# A nanobody against an IrrE N-terminal-like protein

The target was an IrrE N-terminal-like domain-containing protein from Limosilactobacillus.

Target sequence: MDVHNIVKQLNISVHYIDMEKPGYATISADKQLKFVFVSNRYPARVQKVTLIHELEHIAKQSGQTALYNATVSARLKMESEINRCVVYELVDDYIKHTGIEPENINYVDFMQLNYISSDYELVVKKTIKNYK

Starting nanobody, numbered sequentially along the chain: QVQLQESGGGLVQAGGSLRLSCAASGTLSGLNLMGWYRQAPGKERELVASIFTTGRLNYADSVKGRFTISRDNAKNTVYLQMNSLKPEDTAVYYCAVVQRRTGPTPGYYKYWGQGTQVTVSS

Here is the predicted structure of the unmutated complex.
């Protein structure tokens, strides 16, 4: 189940507005009206993370277990995709600043210099290997 | 701030040797990369050799077996021993330090020396 379908099934109105907070959700007292506000001041990646986190809060409060589990699954998938993108950007920056050819990058040195947790070792190794 | 001072460049005949030195002063992180980059006229600056504080080495393919990089972490000094020099090694050689930026903004600081000319005659 994707984010669009979660928004639809929770009957949520999503609004992108100019505000300092990354996101905000509100639910009417009768639970008929649900709003999520996402700040447009942040990069698209931050906006997507903000939206799914607000949807998860609403889904948890809804008491609909299947919909809540689907929302958690969508969040975990989105976070995994975002982590791959972040690692790619870090690898790209590393190459630009060091001048080391991609085939010569030592993943341990890269991870240590960037303070990357060992939990991401496989993502890092794959990203370096596939760098174009 | 990090300040870099290169020395050891000059004119040498093909087949000869030179040793470059670069001393870094200022605020260096405990984990950093020091290295040598070169720029020939009309070409982009390229990595020649680099060495992490951990001792891990990287060499450009064009210099493997001829150049040796080393560092003295206590002195924050990096050395490049250049043997079997060729006319195509002629360039301005720059020392550089790359280290992780501290604070909330991600990124790297890269500091450059002023460069030292290496000229290899036929």
């Amino acid at each position: 189940m994707d984010v669009h379908n979660i928004v639809k099934q929770l009957n949520i109105s999503v609004h992108y507005i100019d505000m300092e907070k990354p996101g905000y959700a509100t639910i009417s007292a009768d639970k008929q009206l649900k709003f999520v506000f996402v700040s447009n001041r942040y990069p698209a990646r931050v906006q997507k993370v903000t939206l799914i986190h607000e949807l998860e809060h609403i889904a948890k409060q809804s008491g609909q277990t299947a919909l809540y589990n689907a929302t958690v699954s969508a969040r975990l998938k989105m976070e995994s995709e975002i982590n791959r993108c972040v690692v790619y950007e870090l690898v790209d920056d590393y190459i630009k600043h060091t001048g080391i050819e991609p085939e010569n990058i030592n993943y341990v040195d890269f991870m240590q210099l960037n303070y990357i947790s060992s939990d991401y070792e496989l993502v890092v190794k794959k990203t370096i290997k596939n760098y174009k | 701030q990090v300040q870099l001072q290169e020395s050891g460049g000059g004119l040498v005949q093909a087949g000869g040797s030179l040793r470059l030195s670069c001393a870094a002063s200022g605020t260096l992180s405990g984990l950093n990369l020091m290295g040598w980059y070169r720029q020939a006229p009309g070409k982009e600056r390229e990595l020649v050799a680099s060495i992490f504080t951990t001792g891990r080495l990287n060499y450009a393919d064009s210099v493997k077996g001829r150049f040796t990089i080393s560092r003295d972490n206590a002195k924050n000094t990096v050395y490049l021993q250049m043997n079997s020099l060729k006319p195509e090694d002629t360039a301005v050689y720059y020392c550089a330090v790359v280290q992780r930026r501290t604070g909330p903004t991600p990124g790297y600081y890269k500091y450059w020396g002023q460069g030292t000319q290496v000229t290899v005659s036929s």

All structures and binding changes described here came from computational prediction, and none was measured.

## CDR2 and the CDR3 loop

The first step was R56S in CDR2. The starting nanobody could not be placed reliably on the target, so Arg56 had no known partner. With R56S, the predicted association improved, and this became the best design so far. Ser56 hydrogen-bonded to the target's Asp109. Arginine can also pair with aspartate, so serine's advantage was probably its small size.

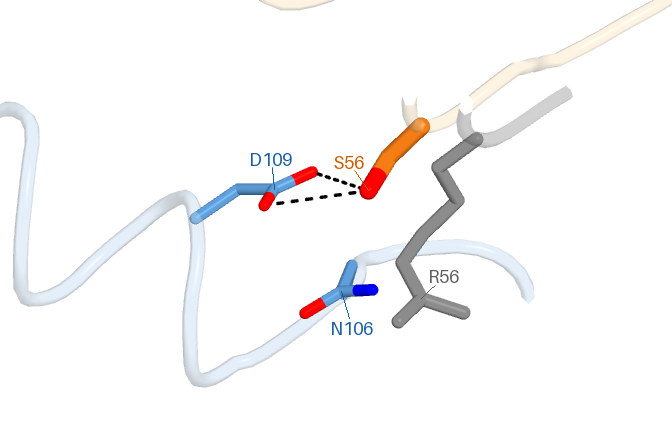
R56S near target Asn106 and Asp109, with the old side chain gray, the new one orange and target residues blue. Here and below, any dashes link polar atoms that lie close in one sampled model; the text follows the consensus of the predictions, so the two can differ.

Next came P106W in CDR3, where the proline rested on the target's Val86 and Leu90. The variant was expected to bind more weakly than the best design so far and was dropped. It had no reliable placement, perhaps because the indole was too bulky for this spot.

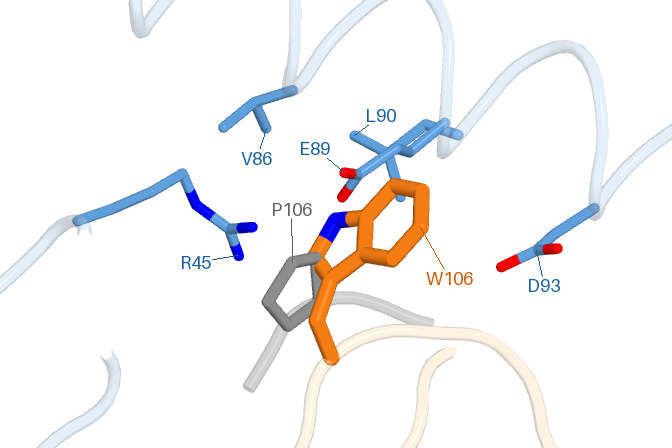
P106W laid onto the earlier pose, near target Val86, Leu90 and Asp93.

F52I replaced a CDR2 ring that lay against the target's Asp109, Gln112 and Leu113. This variant was a weaker predicted binder, and Phe52 stayed. The docking became uncertain, suggesting that a branched aliphatic side chain could not stand in for the flat ring.

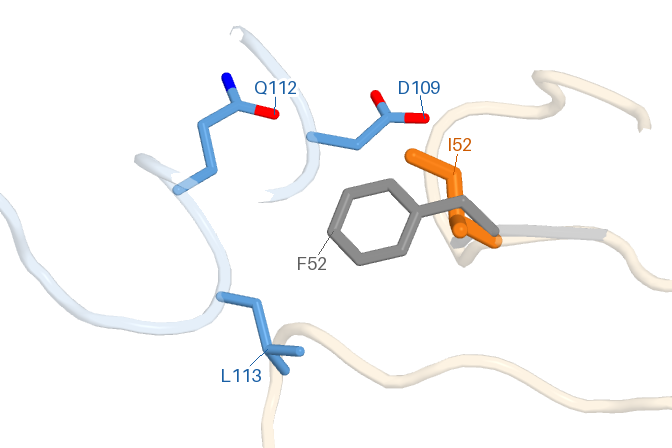
F52I laid onto the earlier pose, with target Asp109, Gln112 and Leu113.

## The surface around target His97

G30N+Y108L paired a CDR1 glycine that had no consistent partner with a well-connected CDR3 tyrosine. Tyr108 contacted the target's Leu90, Asp93, Tyr94, His97, Leu113 and Asn114, with hydrogen bonds to Asn114 and the Leu90 backbone. When the pair was introduced, predicted binding improved, and both were kept. Asn30 found no lasting partner either, while Leu108 settled against Tyr94, His97 and Leu113 and bonded to His97 through its backbone. Binder Asn58 and Arg100 gained hydrogen bonds to the backbones of target Asn104 and Leu113, respectively. The smaller leucine may have let the loop seat better, though this step did not separate the mutations.

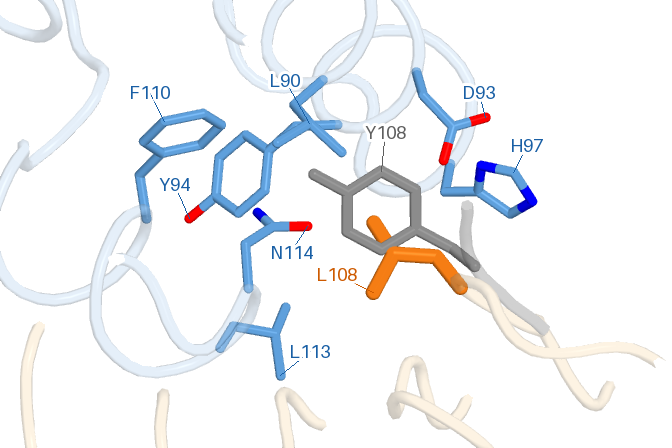
Y108L among target Leu90, Asp93, Tyr94, His97, Leu113 and Asn114.

S56N+L108M altered both the serine bonded to target Asp109 and the leucine beside Tyr94, His97 and Leu113. The modelled association deteriorated, and neither was kept. Asn56 retained the hydrogen bond and Met108 reached Asp93 as well, but the binder's Phe52 lost touch with target Tyr94. Either longer side chain might have nudged the nanobody out of position.

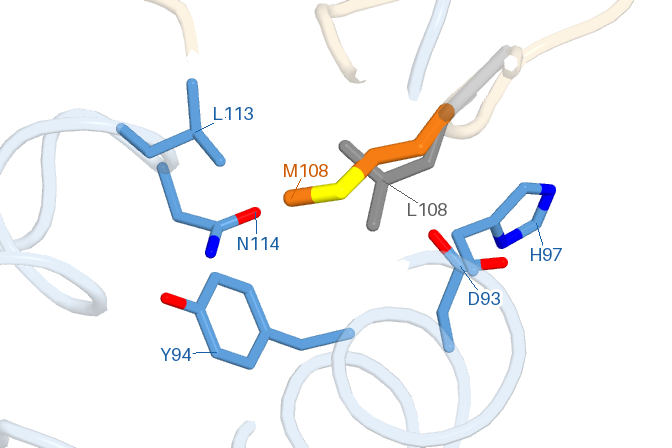
L108M, with the old binder laid onto the new pose, near target Tyr94, His97 and Leu113.

T54K changed a CDR2 threonine that only grazed the target's Asp109 and Gln112. The variant was expected to bind on par with the best design so far and was not adopted. Lys54 leaned on Gln112 without forming a salt bridge to Asp109. Binder Ser56 gained a hydrogen bond to target Asn106 while Arg100 lost its bond to the target's backbone, so gains and losses may have cancelled.

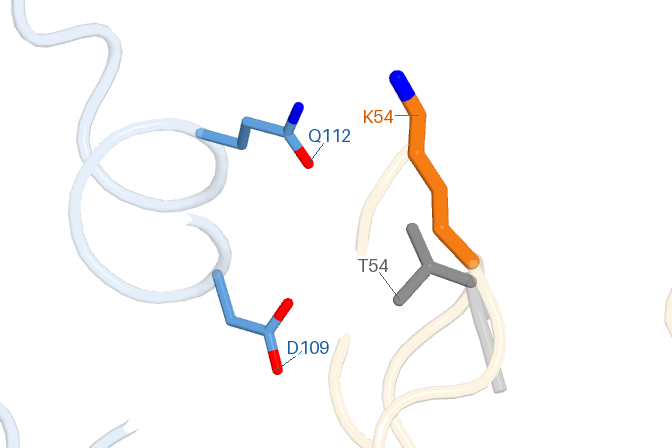
T54K beside target Asp109 and Gln112.

K110Y replaced a CDR3 lysine that lay along the target's His97 and hydrogen-bonded to its backbone. The variant was a much weaker predicted binder and was discarded. No dependable complex emerged. A flexible, positively charged donor probably suited that backbone carbonyl better than a rigid ring.

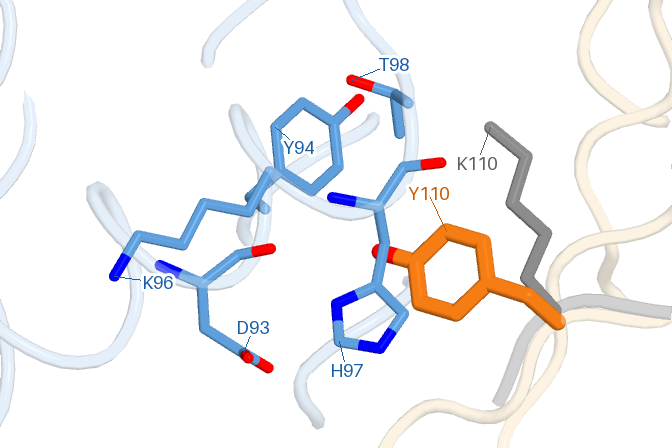
K110Y laid onto the earlier pose, near target Lys96, His97 and Thr98.

## The patch around target Leu113

F52L+N58A changed CDR2 in two places. Phe52 then covered the target's Tyr94, Asp109 and Leu113, while Asn58 touched Ile100 and bonded to the Asn104 backbone. With both introduced, predicted binding declined sharply, and the pair was rejected. The nanobody no longer docked convincingly, which could reflect losing the ring, the hydrogen bond or both.

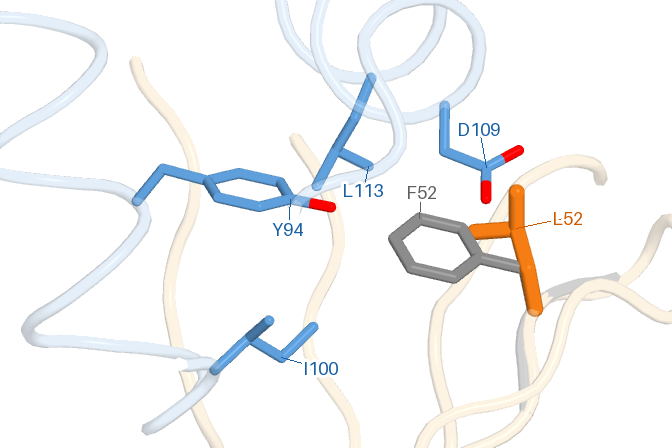
F52L laid onto the earlier pose, with target Tyr94, Ile100, Asp109 and Leu113.

L31I was a conservative swap in CDR1, where the leucine met the target's Gln112. The computed association improved, making this the best design so far. Ile31 reached both Gln112 and Leu113, and binder Leu108 picked up target Asn114, although Asn58 and Arg100 lost their bonds to the target's backbone. Branching nearer the main chain apparently gave a better nonpolar fit.

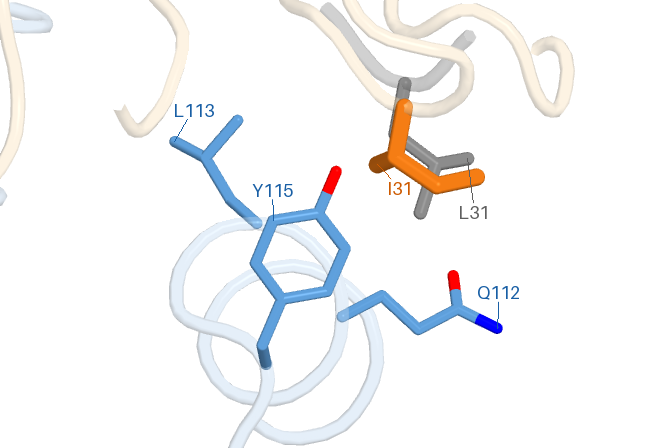
L31I near target Gln112, Leu113 and Tyr115.

In L33M+F52L, the CDR1 leucine had touched target Thr98, and the phenylalanine had spanned Tyr94, Ile100, Asp109 and Leu113. The variant was expected to bind far more weakly and was set aside. Met33 still met Thr98, but Leu52 reached only Asp109 and Leu113. Binder Thr54 gained contacts, while Ile31 lost Gln112 and Leu113. Given the earlier F52I result, the missing ring was the likelier cause.

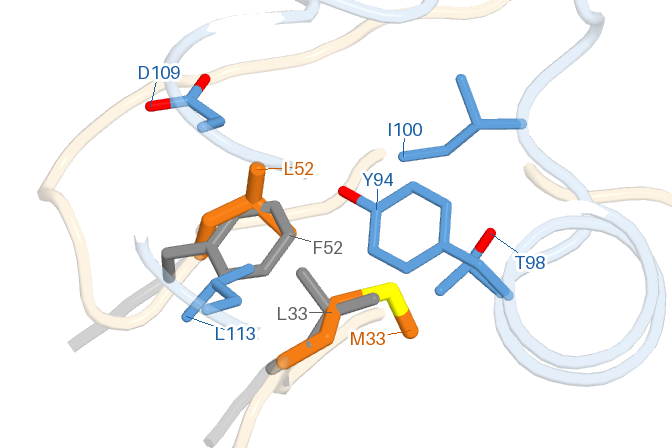
F52L and L33M, with the old binder laid onto the new pose, near target Tyr94, Thr98, Ile100 and Leu113.

F52L+V98T combined the same ring replacement with a change to the CDR3 valine resting on target His97. This was a far weaker predicted binder and was not kept. Its position on the target was unresolved. Threonine added a hydroxyl at a nonpolar contact, but its effect could not be separated from that of F52L.

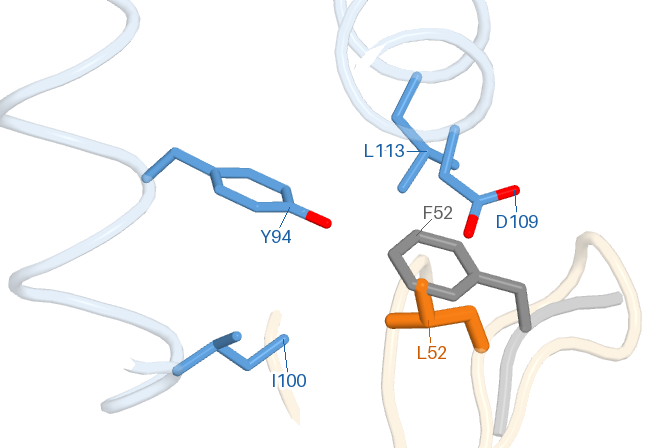
F52L with target Tyr94, Ile100, Asp109 and Leu113.

F52N+S56R+N58F+Q99S took away the ring, Ser56's bond to target Asp109, Asn58's contact with Ile100 and Gln99's faint contact with Leu113. Predicted binding declined steeply, and the set was rejected. The nanobody docked differently: Asn52 bonded to the target's Gly99 backbone and Glu101, Arg56 made a salt bridge with Glu101, Phe58 met Lys96, and Ser99 had no regular partner. These new contacts apparently could not replace the original CDR2 fit.

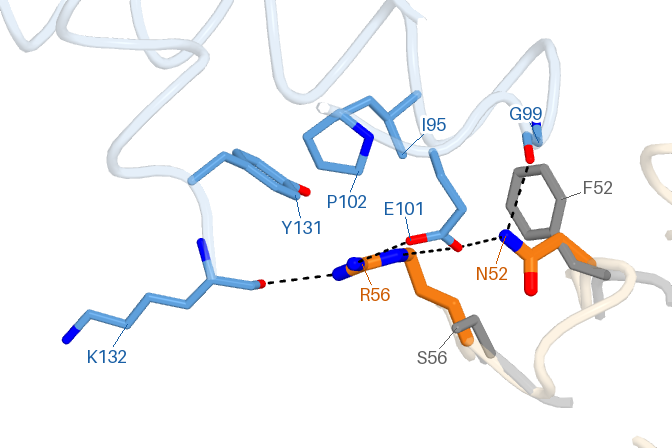
F52N and S56R, with the old binder laid onto the new pose, near target Gly99, Glu101 and Lys132.

## CDR1 and CDR3 across the interface

S29M+L33M+P106L+Y109E involved mostly peripheral binder residues. Ser29 brushed target Tyr115, Leu33 touched Thr98, Pro106 no longer had a consistent partner, and Tyr109 skimmed His97. The modelled association improved, and all four were carried forward. Met29 lay against Tyr115, which Ile31 now also engaged by packing and a backbone hydrogen bond, while giving up Leu113. Leu108 added a backbone bond to target Asp93. Met33 kept Thr98, and Leu106 and Glu109 made only light contacts. Better coverage of the Tyr115 ring was a plausible reason, but no mutation was isolated.

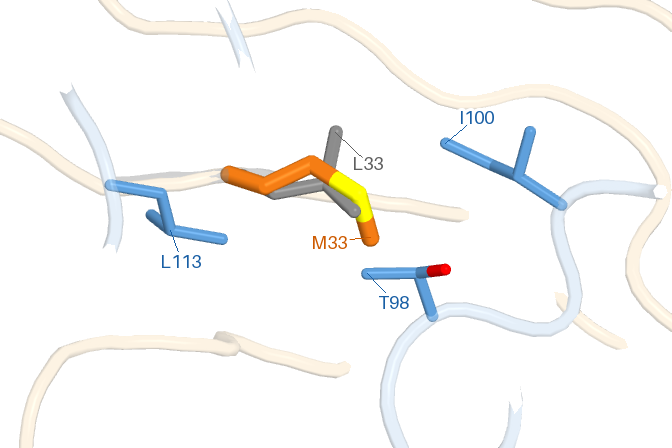
L33M near target Thr98, Ile100 and Leu113.

L108Y restored the original tyrosine where leucine contacted the target's Tyr94, His97, Leu113 and Asn114 and bonded through its backbone to Asp93 and His97. The variant was expected to bind much more weakly, so leucine stayed. Tyr108 still made broad contact and hydrogen-bonded to Asn114, but the backbone bonds disappeared. The larger ring probably held the main chain away from the helix, which also suggested that Y108L had driven the earlier paired gain.

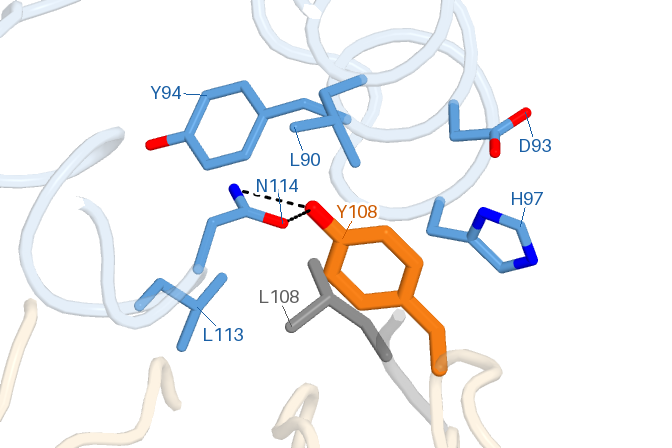
L108Y, with the old binder laid onto the new pose, among target Asp93, Tyr94, His97, Leu113 and Asn114.

N32W enlarged a CDR1 residue that just reached target Leu113. It gave a much weaker predicted binder and was dropped. The complex could not be modelled with confidence. Presumably the light contact had not meant there was room for an indole.

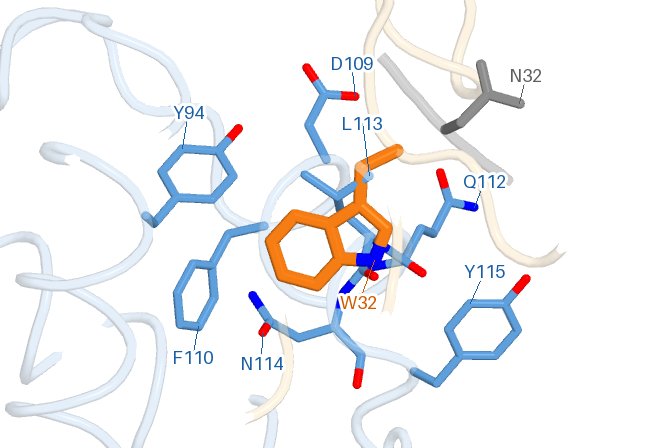
N32W laid onto the earlier pose, near target Tyr94, Gln112, Leu113 and Tyr115.

T54L+L106R+G107E+E109A changed binder residues with only glancing contacts: Thr54 with target Asp109 and Gln112, Leu106 with Val86 and Leu90, Gly107 with Leu90, Asp93 and Asn114, and Glu109 with His97. Predicted binding declined, and none was retained. Leu54 and Ala109 stayed marginal, Arg106 lay more fully on Val86 and Leu90, and Glu107 came up against Asp93. Repulsion between those carboxylates was a likely contributor, though it was not tested alone.

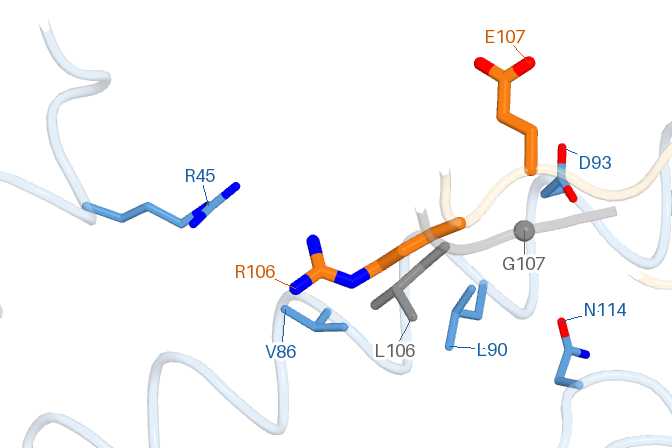
L106R and G107E near target Val86, Leu90 and Asp93.

K110R exchanged the lysine bonded to the target's His97 backbone for another basic residue. The predicted association held, and lysine was retained. Arg110 preserved the His97 contacts and also bonded to the backbone of target Lys96. Either long, positive donor seemed adequate, with no evident benefit from the added bond.

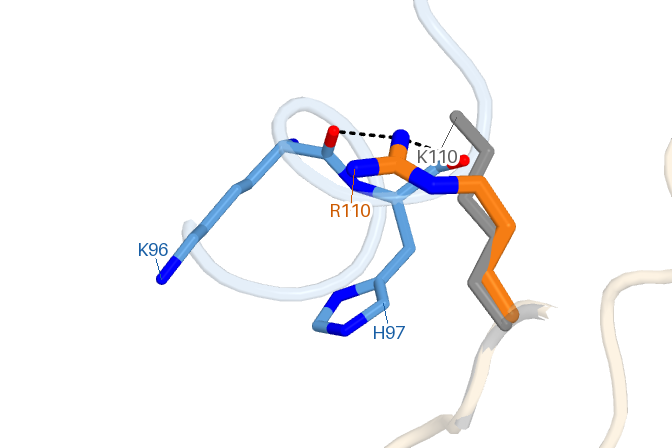
K110R beside target Lys96 and His97.

F52N, on its own this time, replaced the ring lying on target Ile100, Asp109 and Leu113. The variant was expected to bind far more weakly and was rejected. It found no trustworthy placement, consistent with a small polar amide being unable to cover this partly hydrophobic patch.

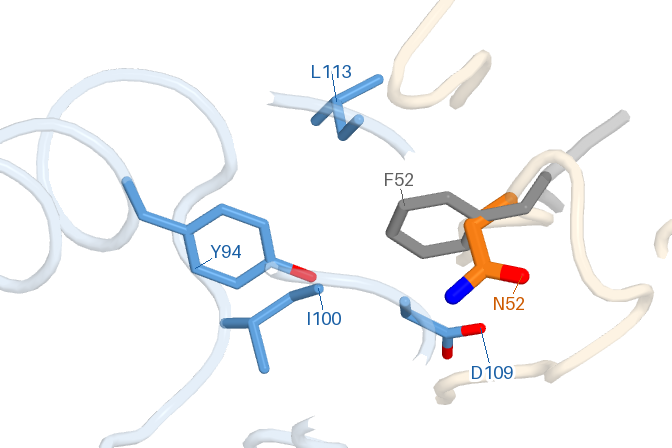
F52N laid onto the earlier pose, with target Tyr94, Ile100, Asp109 and Leu113.

## What this target wants from a binder

The best design overall carried S29M+G30N+L31I+L33M+R56S+P106L+Y108L+Y109E. It was predicted to bind far better than the start, with a confidently modelled interface.

Final sequence: QVQLQESGGGLVQAGGSLRLSCAASGTLMNINMMGWYRQAPGKERELVASIFTTGSLNYADSVKGRFTISRDNAKNTVYLQMNSLKPEDTAVYYCAVVQRRTGPTLGLEKYWGQGTQVTVSS

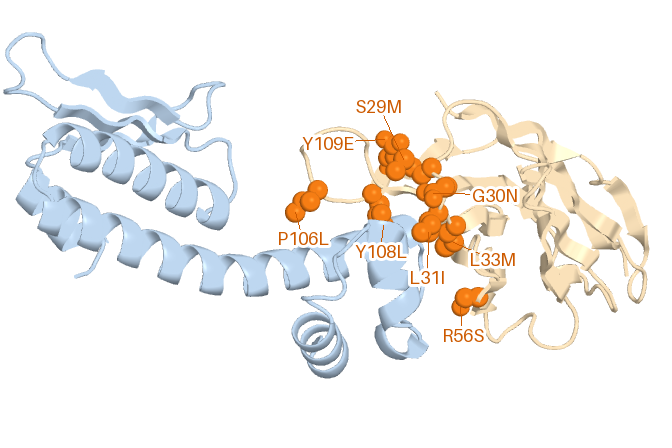
The final complex, with the target pale blue, the binder pale orange and side chains that differ from the start as orange spheres.

The predictions favored two hydrophobic anchors on the binder. Phe52 covered the target's Ile100, Asp109 and Leu113, and every variant lacking it fared worse. Leu108 fitted against Tyr94, His97, Leu113 and Asn114 while leaving its backbone free to bond to Asp93 and His97. Around these, they favored a small hydrogen-bonding serine at binder position 56 for target Asp109, and lysine or arginine at 110 for the His97 backbone.

In CDR1, isoleucine was preferred to leucine at 31, and in the final model it joined Met29, Asn30 and CDR3's Arg100 around target Tyr115. Binder Met33, Tyr37, Leu47 and Asn58 lined the target's Thr98 to Ile100 stretch, though their individual contributions were not established.

The predictions argued against tryptophan at binder positions 32 and 106, tyrosine at 108 and 110 and, less certainly, an acidic residue at 107 facing target Asp93. Added bulk or extra contacts were not enough in themselves, and the favored side chains were those that seemed to let the loops sit close to the target.